Client: This site on a bacterial XRE family transcriptional regulator mixes greasy side chains with charged ones. How should a small helical binder meet both?

The target sequence: MSRPRIPVDTAKARALGETLREFRKELGLSQEEYAFRCGLDRTYVSGVERGVRNPTFQVICRFAATLDVNLESFFRQVDSRLDS

The starting minibinder, 81 residues long: MSLERLERLAEKISRASDQFPGRPREFIRLLLAVARLMDVAEREGAERAREAFAAIEQDRGPMSPEVEALFRELREIVEEE

Computed backbone of the complex, before any changes:
């Protein structure tokens, strides 16, 4: 019998991270500049972008607001990355 | 319809998605629905948000029991007052 699965580097986390990275790059911001604007460590932002950190919904809201992207647009992009 | 309750539900959905990593799409689409309802309710009011919810409900497909339960919570929030 398989052991219970605990999420690490999941399809959701990777899709969230790729979405965050692409929006950040569209604004021309480095991870360090973006982390500063969010009030977070660059290492944390890097981990989220790589899908190895699992941000809360509240942190996701902060990410989107800092990029001036509404939540619907953000999650639509996440969904499109899962639809392959 | 309470934006605060929608936010709390979105947090709950996000945490639930981590417990079911093999089915990410269902949870992300539910989060997308909540995000849309929050935006519509804030910009256009509760009546417009209820109309948006009705369209979402009409187009939904089969959902896992976990997602169905969360969708019922969403309906309760939308239909409040």
């Amino acid at each position: 019998m398989s052991r219970p699965r605990i999420p690490v580097d999941t399809a959701k986390a990777r899709a969230l991270g790729e979405t965050l990275r692409e929006f950040r790059k569209e604004l021309g911001l480095s991870q360090e500049e973006y982390a500063f604007r969010c009030g977070l460590d660059r290492t944390y932002v890097s981990g989220v972008e790589r899908g190895v950190r699992n941000p809360t919904f509240q942190v996701i809201c902060r990410f989107a607001a800092t990029l001036d992207v509404n939540l619907e647009s953000f999650f639509r992009q996440v969904d499109s990355r899962l639809d392959s | 319809m309470s934006l605060e309750r929608l936010e709390r539900l979105a947090e709950k959905i996000s945490r639930a998605s981590d417990q079911f990593p093999g089915r990410p799409r269902e949870f992300i689409r539910l989060l997308l629905a909540v995000a849309r309802l929050m935006d519509v309710a804030e910009r256009e009011g509760a009546e417009r948000a209820r109309e948006a919810f009705a369209a979402i409900e009409q187009d939904r497909g089969p959902m896992s029991p976990e997602v169905e339960a969360l969708f019922r919570e969403l309906r309760e929030i939308v239909e409040e007052e």

Consultant: It begins with helix 1 beside the target's Phe57 and Lys12, and helix 2 along the stretch from the target's Leu71 to Asp83. Every structure and every effect on binding here is a computational judgement, not a measurement.

Client: How would you characterise the impact of the binder change Ile28→Glu on the bound state?

Consultant: It is predicted to be strongly destabilised. Ile28, on helix 2, rests against the target's Val78, Asp79 and Leu82, whereas the variant has no reliable placement. A carboxylate probably suits neither the greasy neighbours nor the nearby acid.

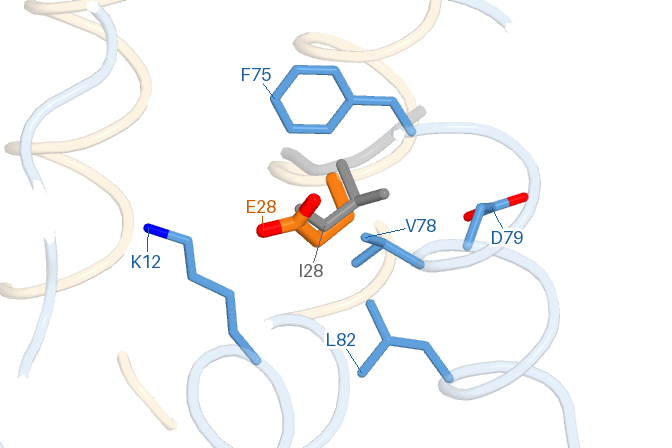
Ile28→Glu near the target's Val78, Asp79 and Leu82, with the old side chain gray, the new one orange and target residues blue. Only one of the repeated predictions is pictured each time, with dashes for its possible hydrogen bonds; the text goes by what most predictions agree on, which may be fewer bonds.

Client: True or false: Pro24→Gly would favor binding.

Consultant: True, by prediction, and this becomes the working design. Pro24, early in helix 2, leans on the target's Lys12 and Leu82; glycine only grazes them. However, binder Arg25 gains a salt bridge to the target's Asp79, and binder Asp18 settles against the target's Asn54. Removing the rigid ring may let the neighbours seat better.

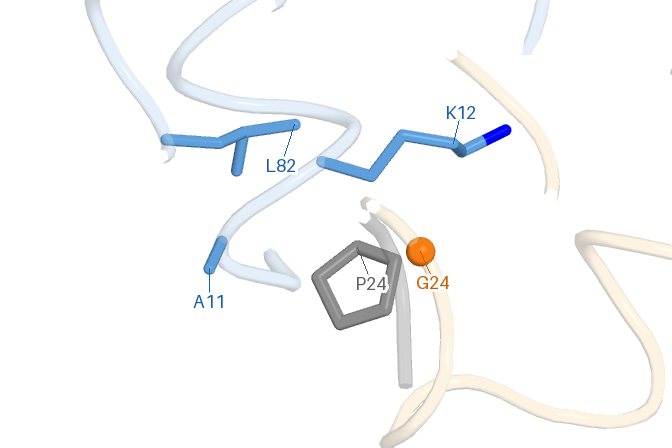
Pro24→Gly beside the target's Ala11, Lys12 and Leu82.

Client: Which direction does affinity move with Glu7→Tyr, Glu11→Ser and Ala35→Phe together?

Consultant: Downward, in the prediction. Tyr7 reaches the target's Phe57 and Cys61, and Phe35 extends beyond the target's Leu71 to Phe57, Glu72 and Phe75. But Ser11 lacks the glutamate's hydrogen bonds to the target backbone, and binder Arg25 loses its new salt bridge. No single change can be blamed.

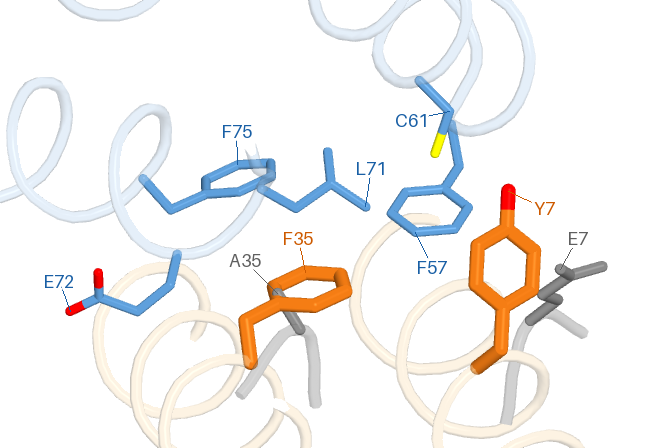
Ala35→Phe and Glu7→Tyr with the target's Phe57, Cys61, Leu71 and Phe75.

Client: So if I introduce Ala35→Trp, does binding go down?

Consultant: Yes, it is predicted to drop sharply. Ala35, on helix 2, sits against the target's Leu71, and with tryptophan no dependable complex emerges. The space probably cannot hold so large a ring.

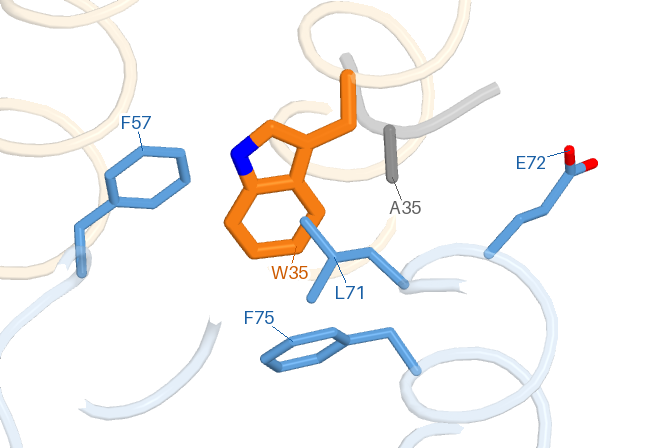
Ala35→Trp among the target's Phe57, Leu71, Glu72 and Phe75.

Client: What is the net effect of Asp18→Glu?

Consultant: Essentially none is predicted, so Asp18 stays. On helix 1, it forms a salt bridge with the target's Lys12 and a hydrogen bond with Asn54. The longer glutamate gives up both, while binder Gly24 gains a backbone hydrogen bond to the target's Asp9, which may compensate.

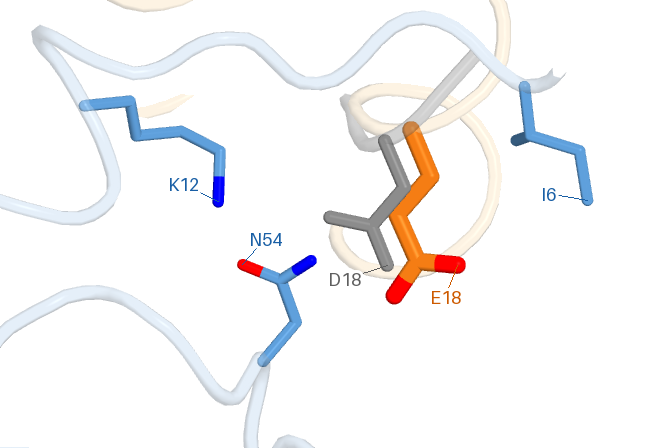
Asp18→Glu near the target's Ile6, Lys12 and Asn54.

Client: How does Arg25→Thr affect the bound state?

Consultant: It is greatly destabilised in the model. Arg25, on helix 2, pairs with the target's Asp79 and Asp83 and lies against Leu82. Threonine merely brushes that leucine, and likely lacks both the reach and the charge this acidic patch calls for.

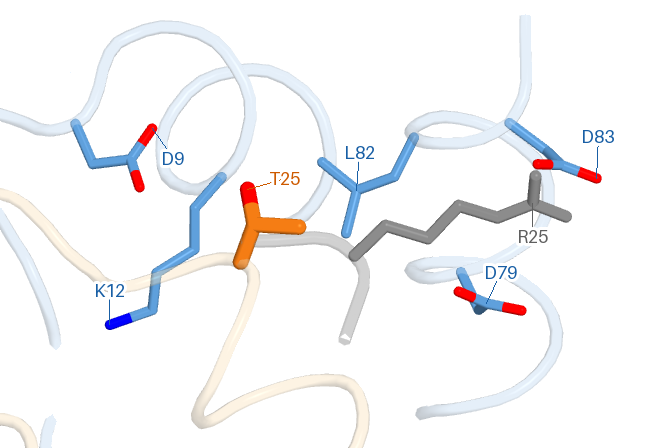
Arg25→Thr facing the target's Asp79, Leu82 and Asp83.

Client: True or false: combining Glu11→Ser, Arg29→His and Leu32→Asn would favor binding.

Consultant: False; it is expected to disfavor binding heavily, and the placement becomes uncertain. In the working design, Arg29 pairs with the target's Asp79, and Leu32 covers the target's Glu72, Phe75 and Arg76. Histidine is mostly neutral and asparagine polar, so either could contribute, but their effects and the serine's cannot be separated.

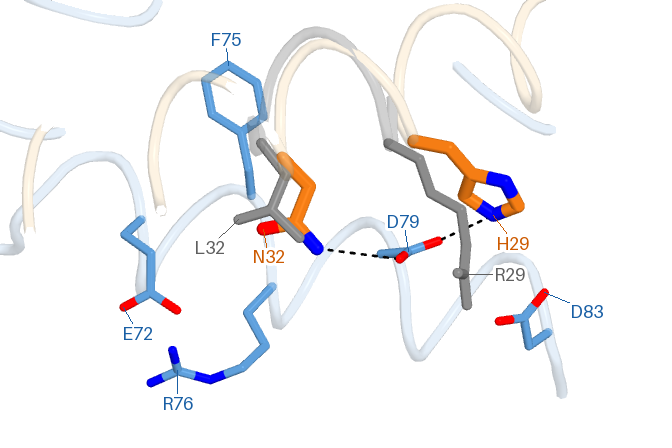
Leu32→Asn and Arg29→His near the target's Glu72, Phe75, Arg76 and Asp79.

Client: Which way does affinity move with Arg25→Phe?

Consultant: Far downward, by prediction. The ring keeps contact with the target's Leu82 but cannot form salt bridges, and binder Arg29 picking up the target's Asp83 does not rescue it. As with threonine, the missing charge seems the likeliest cause.

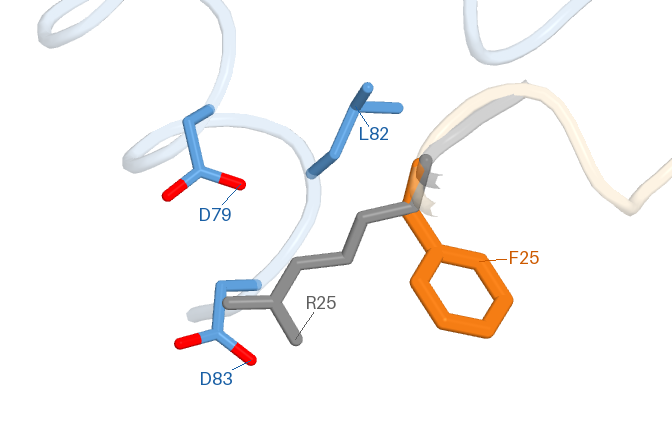
Arg25→Phe beside the target's Asp79, Leu82 and Asp83.

Client: If I introduce Glu11→Trp, Ser14→Leu and Ser17→Asp, does binding go down?

Consultant: Yes, predicted binding falls steeply, with no trustworthy arrangement. On helix 1, Glu11 hydrogen bonds to the backbone of the target's Phe57 and Gln58, Ser14 skims the target nearby, and Ser17 hydrogen bonds to the target's Lys12. Added bulk around Phe57 is a plausible cause, though it is not isolated.

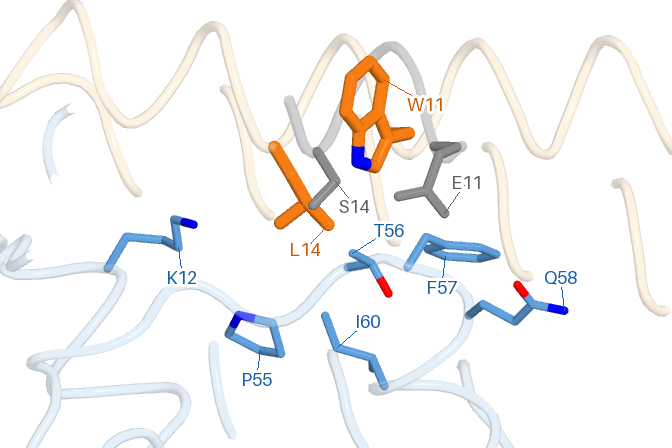
Ser14→Leu and Glu11→Trp near the target's Thr56, Phe57 and Gln58.

Client: What is the net effect of Gln19→Trp, Ile28→Glu and Leu31→Glu?

Consultant: A large predicted loss, again without a credible complex. Gln19 only grazes the target's Ile6, but Ile28 and Leu31 both contact the target's Phe75, and Leu31 also meets Phe57. Burying acids there should be costly, and Ile28→Glu was already damaging alone in the starting design.

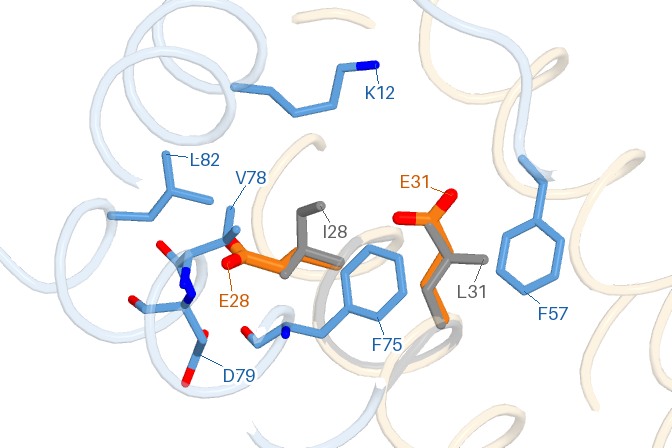
Ile28→Glu and Leu31→Glu, laid onto the earlier design's pose, near the target's Phe57, Phe75 and Val78.

Client: How would you characterise the bound state with Ile28→Gln?

Consultant: Severely destabilised, according to the prediction. Isoleucine touches the target's Lys12, Phe75, Val78, Asp79 and Leu82; glutamine retains only Leu82. Since a neutral amide also fares badly, the glutamate's trouble was probably polarity and shape as well as charge.

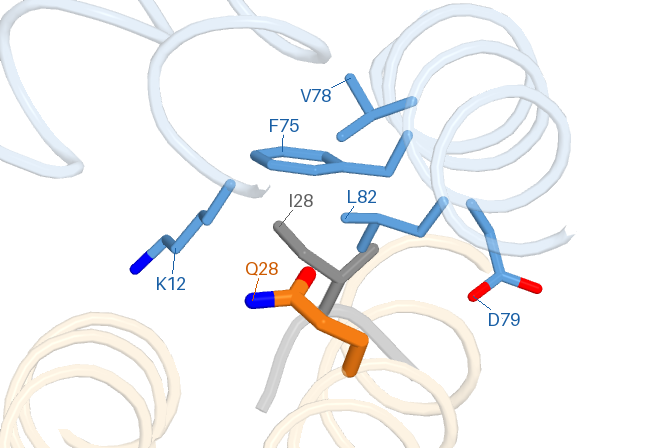
Ile28→Gln among the target's Lys12, Phe75, Val78, Asp79 and Leu82.

Client: True or false: Gly24→Glu would favor binding.

Consultant: False; it is predicted to disfavor binding. Glutamate lies against the target's Lys12, which glycine hardly reaches, but binder Ile28 loses the target's Phe75 and binder Asp18 loses its packing against the target's Asn54. With proline also behind glycine, a side chain here may hinder the neighbours' fit.

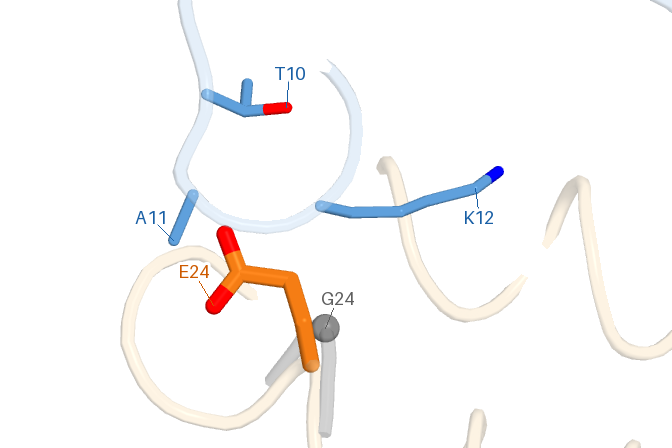
Gly24→Glu beside the target's Thr10, Ala11 and Lys12.

Client: Which direction does affinity move with Glu11→Ser, Ser14→Ala and Leu32→Met?

Consultant: Upward, by prediction, and all three enter the working design. Ser11 trades the backbone hydrogen bonds for one to the target's Gln58, and Ala14 rests on the target's Phe57, which serine only skimmed. Flexible Met32 keeps leucine's partners, while binder Ala35 gains the target's Glu72 and Phe75. A snugger fit may explain it, but the credit belongs to the group: Ser11 also appeared in combinations that lost ground.

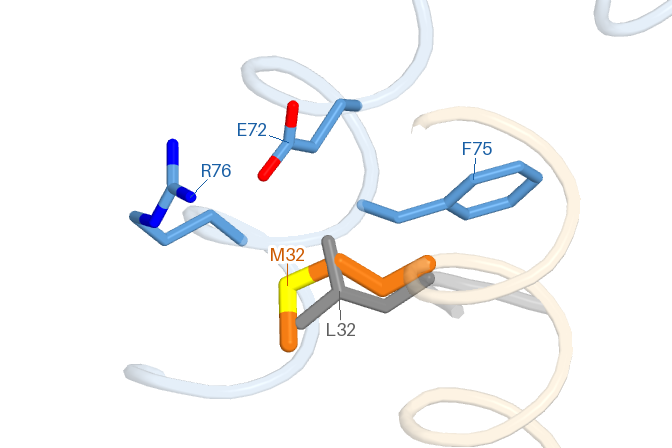
Leu32→Met against the target's Glu72, Phe75 and Arg76.

Client: So if I introduce Ile28→Phe, does binding go down?

Consultant: Yes, the modelled drop is large, and the binder has no convincing placement. Phenylalanine is hydrophobic, but its broad ring probably cannot fit where isoleucine nestles among the target's Phe75, Val78 and Leu82. Shape appears to matter too.

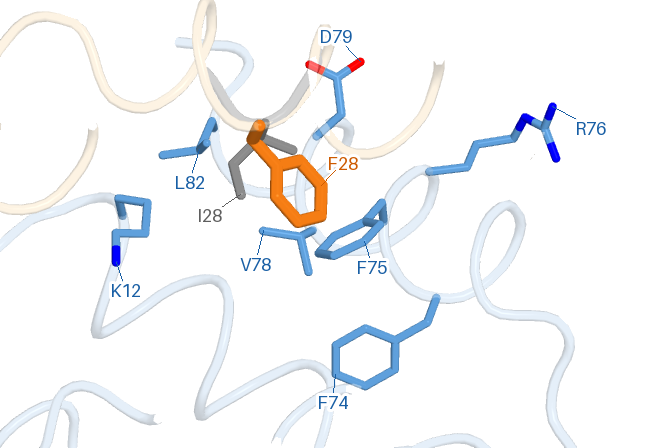
Ile28→Phe, laid onto the earlier design's pose, near the target's Phe75, Val78 and Leu82.

Client: What is the net effect of Ala10→Gly, Arg25→Gln and Leu31→Phe?

Consultant: A heavy net loss in predicted binding. Gly10 gives up most of alanine's contact with the target's Phe57. Gln25 replaces salt bridges to the target's Asp79 and Asp83 with hydrogen bonds, and Phe31 keeps leucine's aromatic partners. The result fits a need for charge at position 25, though any of the changes could contribute.

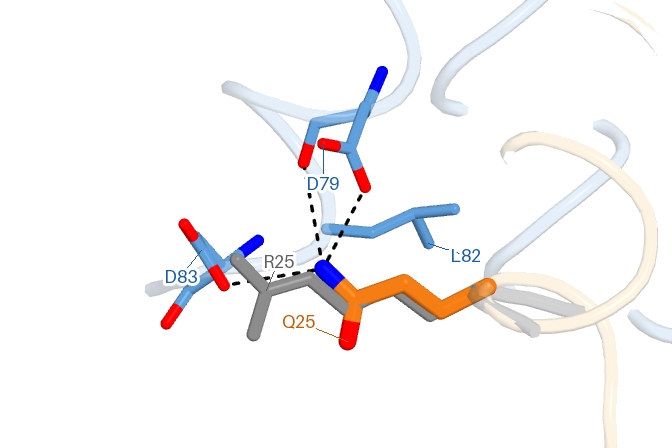
Arg25→Gln with the target's Asp79, Leu82 and Asp83.

Client: What does Ala10→Asp do to the bound state?

Consultant: It is predicted to be much less stable. Ala10, on helix 1, presents a methyl group to the target's Phe57. Aspartate adds hydrogen bonds to the backbone of Phe57 and Gln58, but binder residues Ser11, Ala14 and Ser17 lose contacts. The acid may pull the helix out of position, besides being costly to shield from water.

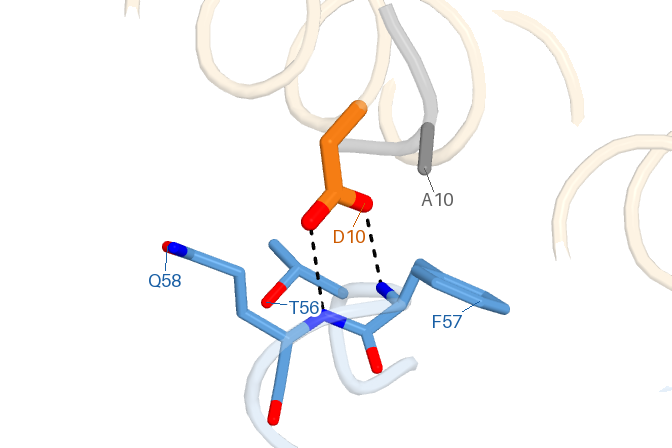
Ala10→Asp, with the old binder laid onto the new pose, beside the target's Thr56, Phe57 and Gln58.

Client: True or false: Ser11→Ile would favor binding.

Consultant: False; weaker binding is expected. Isoleucine lies against the target's Phe57 and Gln58 but cannot make serine's hydrogen bond to Gln58. Glutamate also made hydrogen bonds here, which suggests a preference for a polar group.

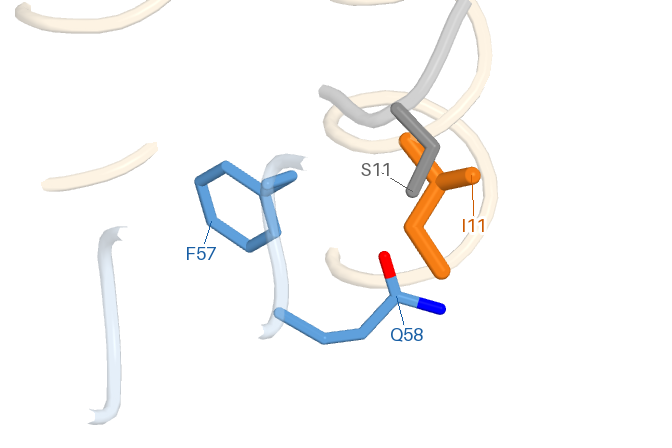
Ser11→Ile next to the target's Phe57 and Gln58.

Client: Which way does affinity move with Leu31→His?

Consultant: Sharply downward, in the prediction. Histidine touches the target's Phe57 and Phe75 just as leucine does, so those contacts alone do not explain it. Burying a polar ring between them may be the cost, and binder Pro21 also slips off the target's Pro7 and Thr10.

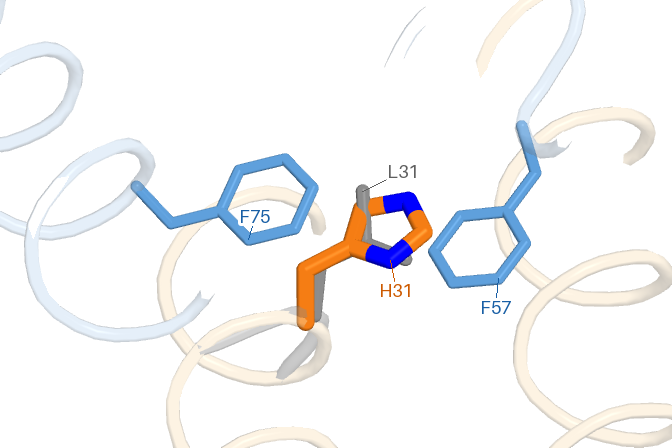
Leu31→His against the target's Phe57 and Phe75.

Client: Which design comes out best overall?

Consultant: The one carrying Pro24→Gly, Glu11→Ser, Ser14→Ala and Leu32→Met. It is predicted to bind better than the start, and its interface is modelled with confidence.

Its sequence: MSLERLERLASKIARASDQFPGRGREFIRLLMAVARLMDVAEREGAERAREAFAAIEQDRGPMSPEVEALFRELREIVEEE

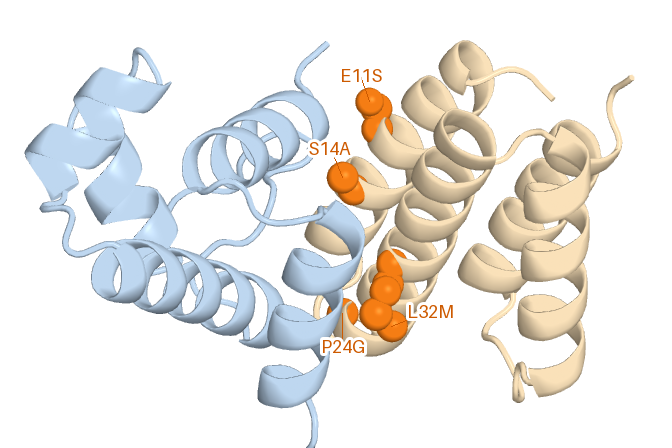
The final complex, with the target pale blue, the binder pale orange and side chains that differ from the start as orange spheres.

Client: What does this target want from a binder?

Consultant: The predictions favor a closely fitted aliphatic core: binder Ile28 and Leu31 against the target's Phe57, Phe75, Val78 and Leu82, with Met32 alongside. They favor small binder residues where space seems tight, namely Ala10, Gly24 and Ala35, with Ala14 supported only as part of a group.

Around that core, they favor a long, positive side chain at binder position 25 for the target's Asp79 and Asp83, and a hydrogen-bonding one at position 11 near the target's Gln58. Binder Arg29 and Arg36 also pair with target acids, though neither was changed alone, and position 18 accepts either acid.

They disfavor polar groups at binder positions 28 and 31, an acid at 10, large rings at 28 and 35, and loss of the charge at 25. Extra contacts from a new side chain often come with weaker predicted binding when its neighbours lose theirs.